# Mutating a nanobody against a Sel1 repeat family protein

Our target is a Sel1 repeat family protein from Parvularcula, possibly just one domain of it: MSIETRIEEILSAERVPSADEMYRMGIEASTGVEGGGVDLVAAHKWFNLAALQGNEEAMFYRRQITEEMDSRQVAAAQRDAREWLRKHRPAVTPAA

Our starting binder is a nanobody, numbered sequentially along its chain: DVQLVESGGGLVQAGGSLGLSCAASGTRMILLTVGWYRQAPGKQREMVATSDAGGSTNYADSAKGRFTISRDNAKNTVYLQMNSLKPEDTAVYYCNYLPPPVGGERPQYWGQGTQVTVSS

Structure prediction before any mutation:
Amino acid sequence: MSIETRIEEILSAERVPSADEMYRMGIEASTGVEGGGVDLVAAHKWFNLAALQGNEEAMFYRRQITEEMDSRQVAAAQRDAREWLRKHRPAVTPAA
Amino acid sequence: DVQLVESGGGLVQAGGSLGLSCAASGTRMILLTVGWYRQAPGKQREMVATSDAGGSTNYADSAKGRFTISRDNAKNTVYLQMNSLKPEDTAVYYCNYLPPPVGGERPQYWGQGTQVTVSS
Repeated sequence: MSIETRIEEILSAERVPSADEMYRMGIEASTGVEGGGVDLVAAHKWFNLAALQGNEEAMFYRRQITEEMDSRQVAAAQRDAREWLRKHRPAVTPAA
Repeated sequence: DVQLVESGGGLVQAGGSLGLSCAASGTRMILLTVGWYRQAPGKQREMVATSDAGGSTNYADSAKGRFTISRDNAKNTVYLQMNSLKPEDTAVYYCNYLPPPVGGERPQYWGQGTQVTVSS
């Protein structure tokens, strides 16, 4: 089972994941422990999103996995996080 | 599936040295707490050394100054360098991987073990 399948289950329930759920998705993507394999780009994205919502542990783990990523992977993760926010942005405020 | 395979065990004379390794597949250890545990016949499994994702290490009193845990995240492998070995170090050595806790849950992954025998 992939981390993306879990994301689709959350989104099909019309609910935005909490910071803790995003953090869990990041852990699962970075470690592969749920059997979906390792995807550091997805993990970085989920840690970044969780950190933006106040999860301090996600900030630490994002930095750790970045040590195993090249600049193209980090850029892809950052682009994916921005795209996720555009699609699921709360009603409060777009950044630009 | 996560699989952990220890190697490097064997027979060594007291005062000697031995290096253990544990290779993982199905996971990446960058965020894992990794560790070495041992179990002598008739005794409970006990911690020897651990290394967390931030690089902090912890050693049992019996291992301090003699054993060194290290990790190579690129090779997905954890090591235990054992120096000044004593007969009481004779045990089966197991590696162990723990993901960060999420909601209080922290499943553990264990290898099958490698025998270390220290002759007097």

Every structure and outcome here comes from a prediction model rather than a measurement, and real binding may differ.

## Round 1: Y109I

We begin in the binder's CDR3 with Y109I, which is predicted to be tolerated, with about the same outcome as the starting design. The tyrosine rests against V33, in a target loop, and hydrogen-bonds to its backbone. Isoleucine cannot make that bond and only grazes V33, so the bond seems dispensable. With nothing gained, the starting design remains our incumbent, the best so far.

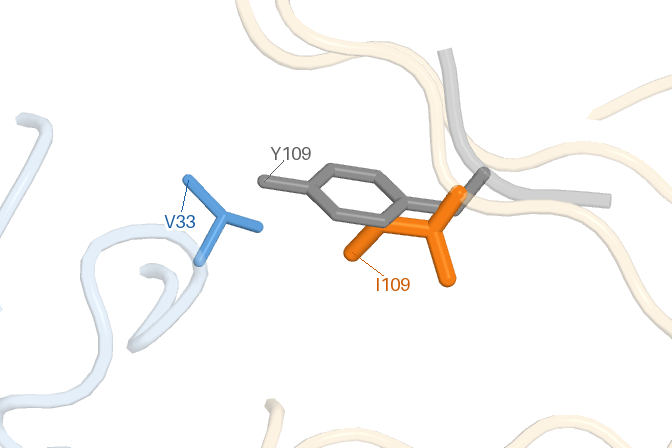
Y109I beside target V33, with the old side chain in gray, the new one in orange and the target in blue. These views use one predicted model apiece and draw its polar contacts as dashes; only those that persist from model to model count as bonds in the text.

## Round 2: V102M

With V102M, also in CDR3, predicted affinity increases. Like the valine, methionine lies against R24 and I27 on a target helix, and the backbone of binder P101 now gains a hydrogen bond to target Y23. The longer, more flexible side chain may let the loop settle more comfortably on the helix. This variant becomes the incumbent.

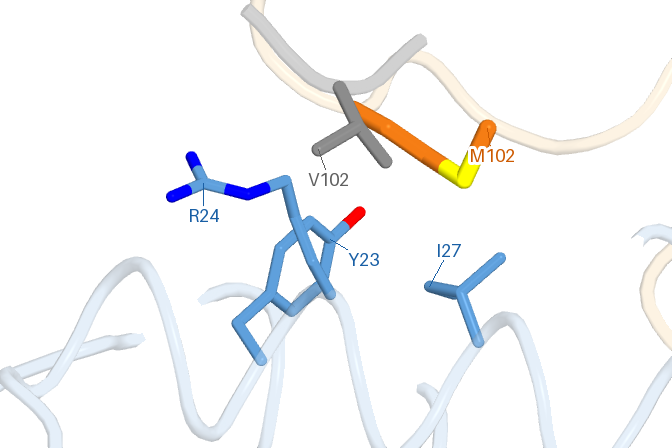
V102M with target Y23, R24 and I27.

## Round 3: L31P/P100M

L31P/P100M is predicted to be severely damaging. In the incumbent, L31 of CDR1 nestles among target S30, F47, Y61, Q64 and I65, while P100 of CDR3 meets target I27 and Y61. The model cannot place the variant reliably, so we have no new contacts to read. One loop gains a proline and the other loses one, and either change could distort the backbone.

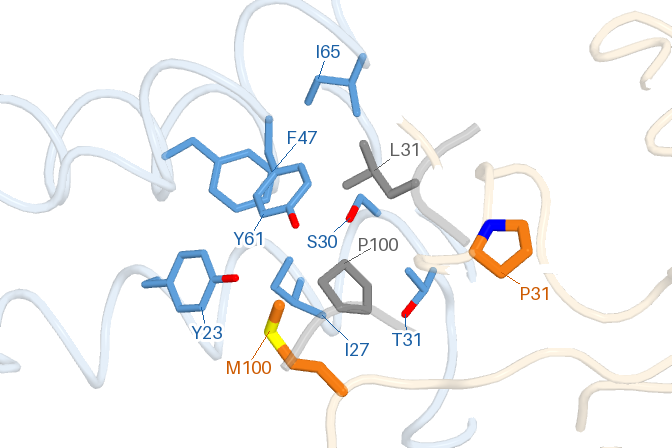
L31P/P100M laid onto the earlier design's pose, near target I27, F47, Y61 and I65.

## Round 4: T27N

Next comes T27N in CDR1, and the nanobody is far less likely to bind, by the model. Binder T27 hydrogen-bonds to the backbone of target T31; with asparagine, no dependable binding mode emerges. An amide can form hydrogen bonds too, but its reach and geometry probably don't suit this spot.

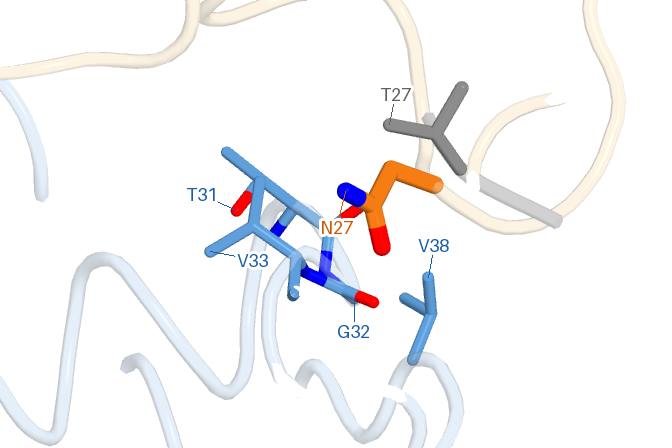
T27N laid onto the earlier design's pose, near target T31, G32, V33 and V38.

## Round 5: T27S

What about T27S? It is predicted to impair binding. Serine keeps the hydroxyl and the bond to the backbone of target T31, so the contacts don't explain the loss. Perhaps threonine's methyl group helps hold the hydroxyl in position. We keep T27.

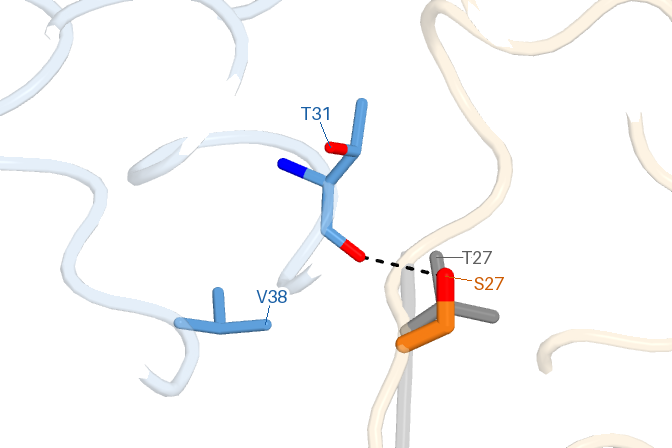
T27S with target T31 and V38.

## Round 6: P99D

Back in CDR3, P99D sharply decreases predicted affinity. The proline sits against target V33, whereas the aspartate variant has no trustworthy placement. We have traded a rigid, nonpolar ring for a charge beside a hydrophobic residue, which plausibly costs both loop shape and contact.

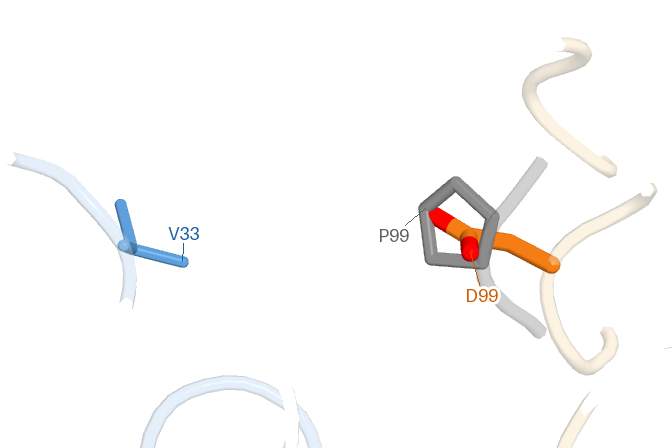
P99D beside target V33.

## Round 7: I30V/P100H

The pair I30V/P100H is predicted to impair binding severely. Binder I30, in CDR1, leans on target I65 and E68, and P100 on target I27 and Y61. Valine shortens the first side chain, and histidine puts a larger, polar ring at the second. The modelled complex becomes uncertain, and we cannot say which mutation is responsible.

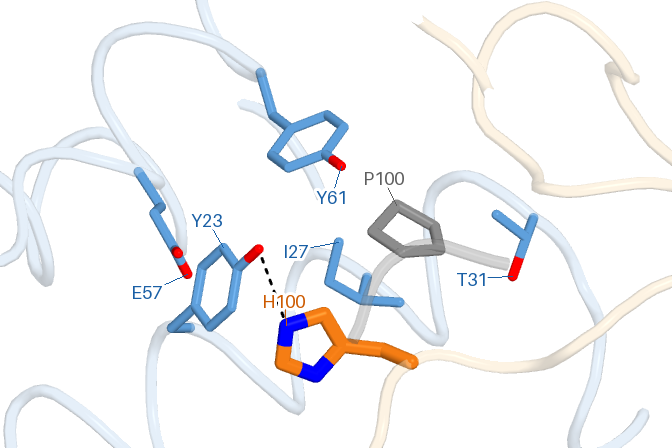
The P100H mutation of this pair, near target Y23, I27, T31 and Y61.

## Round 8: P100S

P100S, on its own, is predicted to be highly damaging. The model no longer finds a convincing way to dock the nanobody, so a change at this position alone is enough. Serine offers target I27 and Y61 little nonpolar surface, and it probably loosens a backbone that proline holds in shape.

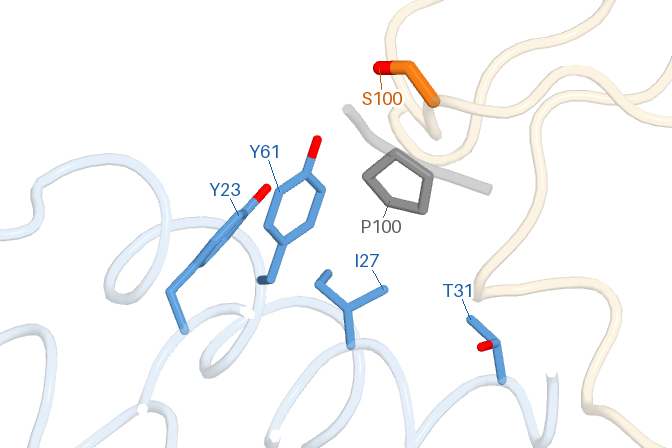
P100S laid onto the earlier design's pose, near target I27 and Y61.

## Round 9: L31F/L32I

With L31F/L32I in CDR1, the design is much less likely to bind, by the model. Binder L31 occupies the site around target F47, Y61 and I65, and binder L32 touches target T31. Both replacements are hydrophobic, yet the variant's placement is unreliable. Phenylalanine may be too bulky for that site, although this round doesn't separate the two mutations.

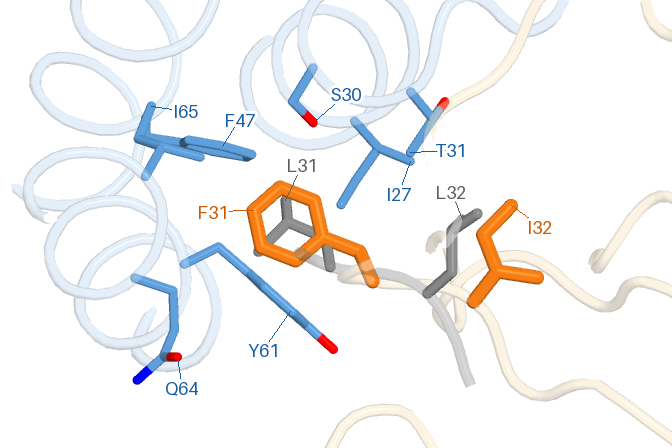
L31F/L32I near target T31, F47, Y61 and I65.

## Round 10: R28Q

R28Q, in CDR1, is predicted to be advantageous. The arginine touches target V38 and forms a salt bridge with target E68. Glutamine keeps the V38 contact and gives up the salt bridge, while its backbone gains a hydrogen bond to the backbone of target T31. That suggests the seating of the loop matters more than the charge pair. We have a new incumbent, carrying Q28 and M102.

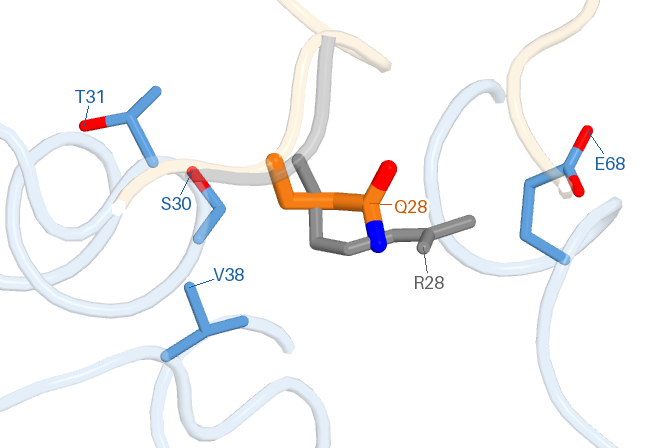
R28Q with target T31, V38 and E68.

## Round 11: L31V/G54Q

Predicted affinity decreases with L31V/G54Q, in CDR1 and CDR2. Of the leucine's target partners, the smaller valine retains only Y61. Glutamine at binder position 54 lies against target F60, which glycine hardly reaches. Elsewhere, binder I30 picks up target Q64 and binder M102 picks up target Y23, but Q28 loses its backbone bond to target T31. An underfilled site and that lost bond may outweigh the gains, though neither mutation is tested alone.

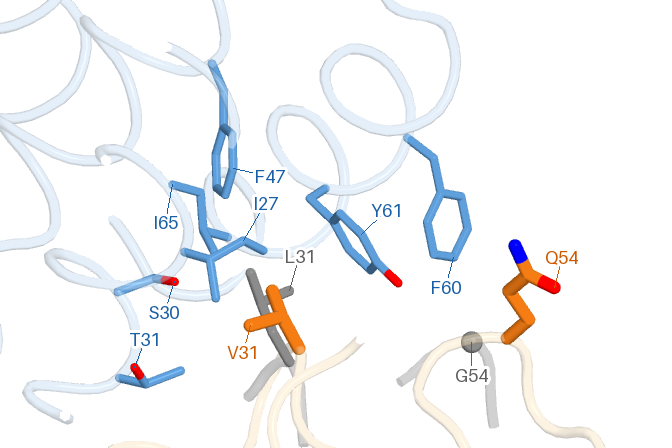
L31V/G54Q with target F47, F60, Y61 and I65.

## Round 12: I30Q

I30Q is predicted to do major damage to binding. In the incumbent, this CDR1 isoleucine contacts target L40, I65 and E68; with glutamine, the model cannot settle on a complex. Covering a leucine and an isoleucine with a polar amide probably costs hydration without offering good hydrogen bonds in return.

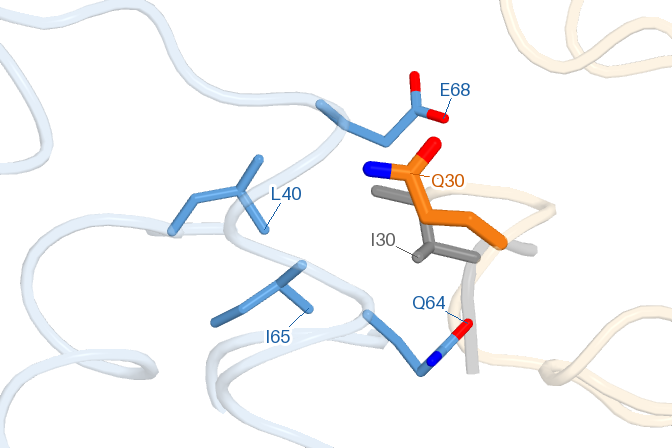
I30Q laid onto the earlier design's pose, near target L40, I65 and E68.

## Round 13: Y109S

Y109S makes the nanobody far less likely to bind, by the model. At this stage the tyrosine rests on target V33 without its earlier hydrogen bond, and the serine variant cannot be positioned with confidence. Remember that isoleucine was tolerated in the starting design. Together, these results suggest a need for nonpolar bulk, perhaps partly to support CDR3 itself.

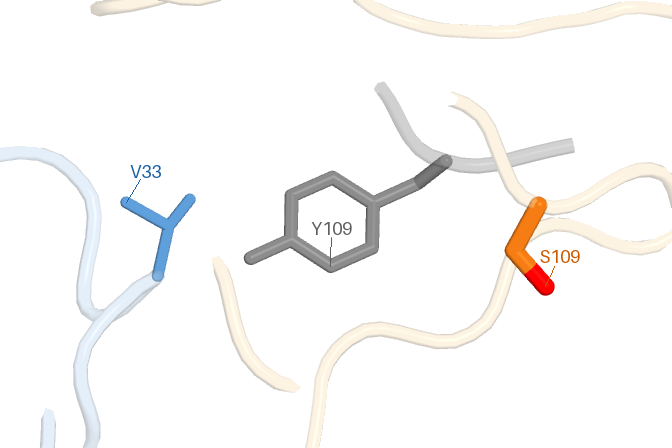
Y109S laid onto the earlier design's pose, beside target V33.

## Round 14: A53V

In CDR2, A53V is predicted to impair binding. Alanine only brushes target F60, Y61 and Q64, while valine presses against all of them. So added contact is no guarantee of improvement. The branched side chain may crowd this helix face, but the contacts alone don't account for the result. A53 stays.

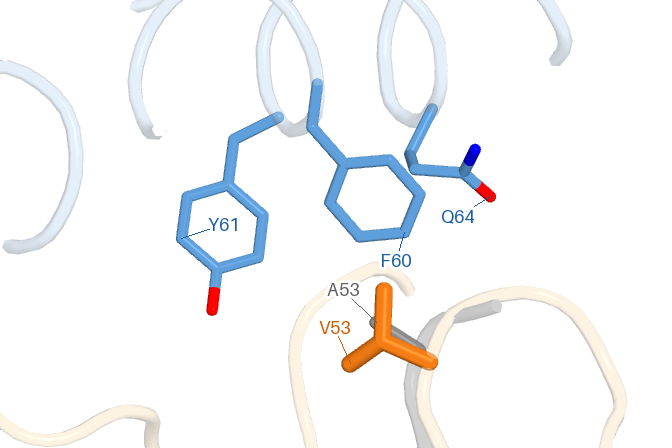
A53V with target F60, Y61 and Q64.

## Round 15: L31I

L31I is predicted to improve binding. This CDR1 side chain keeps target Y61 but exchanges S30, F47, Q64 and I65 for target I27 and T31. Around it, binder I30 gains target Q64 and framework residue N73 reaches target E68, while P101 loses its bond to target Y23. Isoleucine has leucine's size with an earlier branch, and that shape appears to seat the nanobody better. Valine shares the branch but may be too short. I31 joins the incumbent.

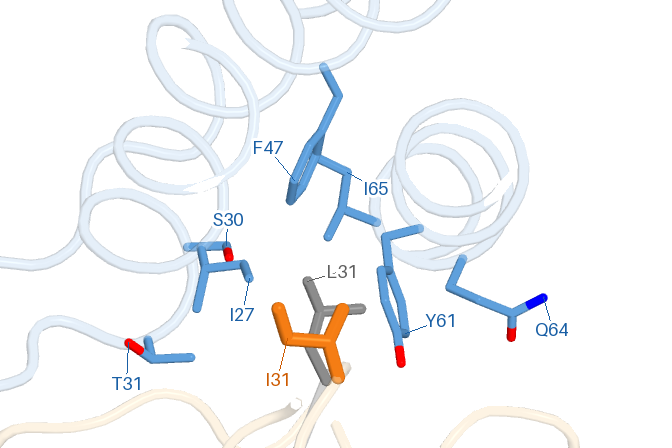
L31I with target I27, T31, F47, Y61 and I65.

## Round 16: I31D

At the same position, I31D causes a steep decrease in predicted affinity. Isoleucine fits against target I27, T31 and Y61, while aspartate leaves the model without a credible arrangement. The likely reason is the cost of burying a charge on this largely nonpolar surface.

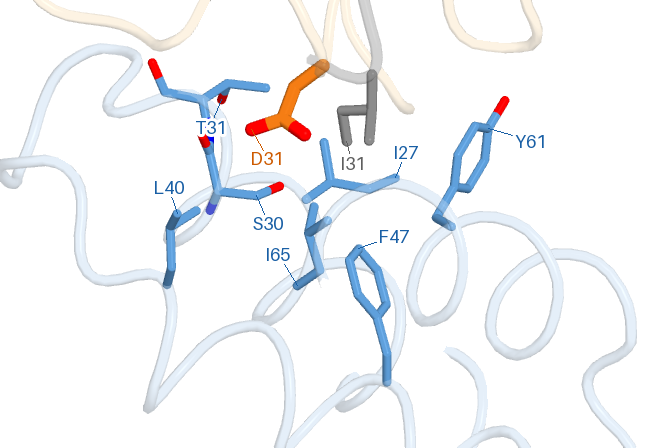
I31D laid onto the earlier design's pose, near target I27, T31 and Y61.

## Round 17: P100I

Now P100I, which is predicted to be very damaging. Isoleucine could in principle cover target I27 and Y61 as proline does, yet no reliable complex results. Since both a polar and a hydrophobic replacement fare badly on their own, proline's compact ring and backbone constraint are probably what count.

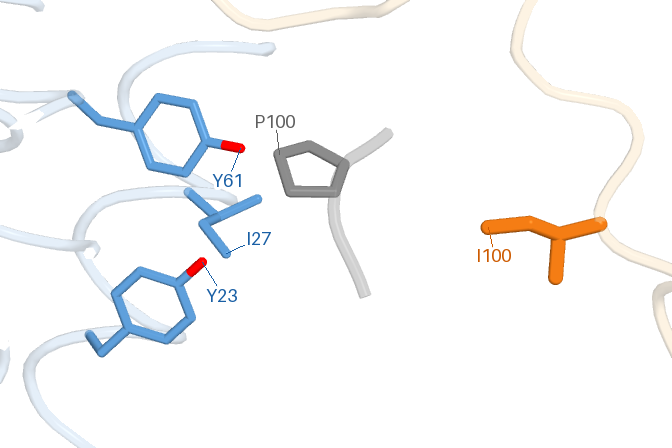
P100I laid onto the earlier design's pose, near target Y23, I27 and Y61.

## Round 18: Q28R/L32I

With Q28R/L32I in CDR1, predicted affinity increases. The restored arginine keeps glutamine's contact with target V38 and its backbone bond to target T31, without recovering the salt bridge to target E68. Binder I32 touches target T31 as leucine does, and binder M102 gains target E34. Notice that the backbone bond can form with either residue at position 28. These nearly unchanged contacts don't tell us which mutation helps, and both pass into the incumbent.

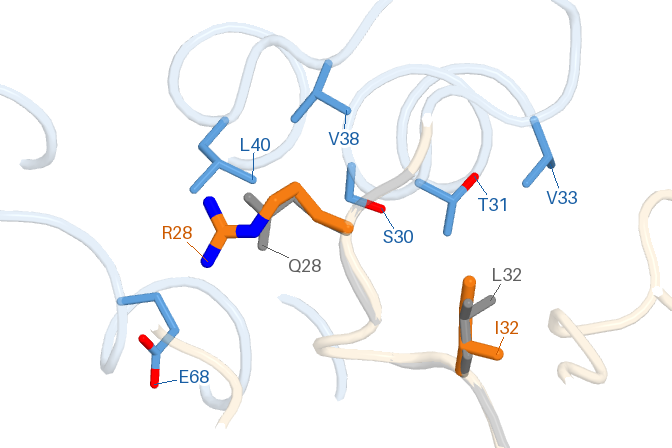
Q28R/L32I with target T31, V38 and E68.

## Round 19: I31L/I32S

I31L/I32S is predicted to impair binding greatly. Binder I31 meets target I27, T31 and Y61, and binder I32 also covers target T31; after the change, the docking is uncertain. Earlier designs accommodate leucine at position 31, so suspicion falls on the small, polar serine, though this pair cannot prove it. The incumbent stands.

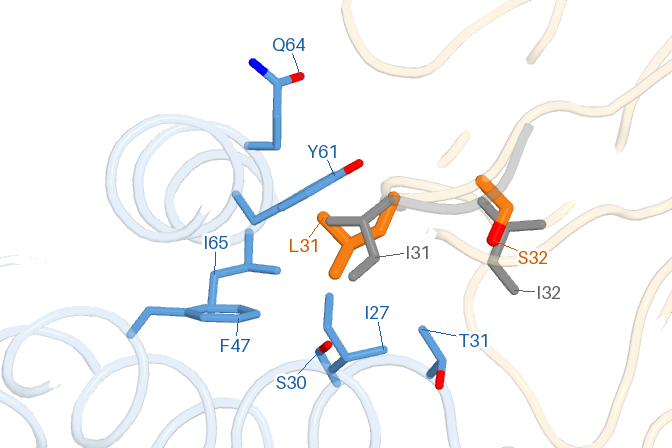
I31L/I32S near target I27, T31 and Y61.

## The resulting design

Our overall best is the round 18 design: DVQLVESGGGLVQAGGSLGLSCAASGTRMIIITVGWYRQAPGKQREMVATSDAGGSTNYADSAKGRFTISRDNAKNTVYLQMNSLKPEDTAVYYCNYLPPPMGGERPQYWGQGTQVTVSS

It differs from the start by L31I/L32I/V102M, with position 28 back to arginine. The model is confident in its interface and rates it far more likely to bind than the starting nanobody.

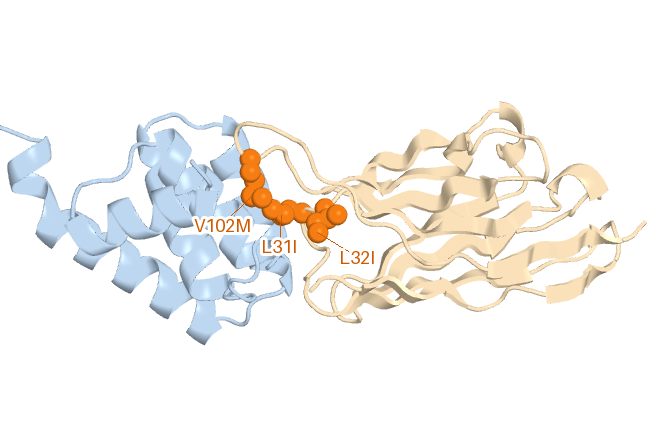
The whole final complex, with the target in pale blue, the binder in pale orange and side chains that differ from the start as orange spheres.

## What this target wants

The predictions favor a largely hydrophobic interface carried by CDR1 and CDR3. In CDR1, they favor isoleucine at position 30, against target L40 and I65, and at position 31, against target I27, T31 and Y61. Position 32 appears to suit leucine or isoleucine. Binder T27 and the backbone of position 28 hydrogen-bond to the backbone of target T31. Threonine is preferred at 27, while arginine and glutamine both serve at 28, with no salt bridge required.

In CDR3, the predictions favor prolines at 99 and 100, methionine at 102 against target R24 and I27, and a sizeable, mostly nonpolar side chain at 109 beside target V33. In CDR2, they prefer alanine to valine at 53.

They disfavor replacing either proline, altering T27, or putting polar or charged side chains at binder positions 30 and 31, or serine at 109. The predicted gains come with modest changes in side-chain shape and loop seating, so look at how a residue fits before adding contact for its own sake.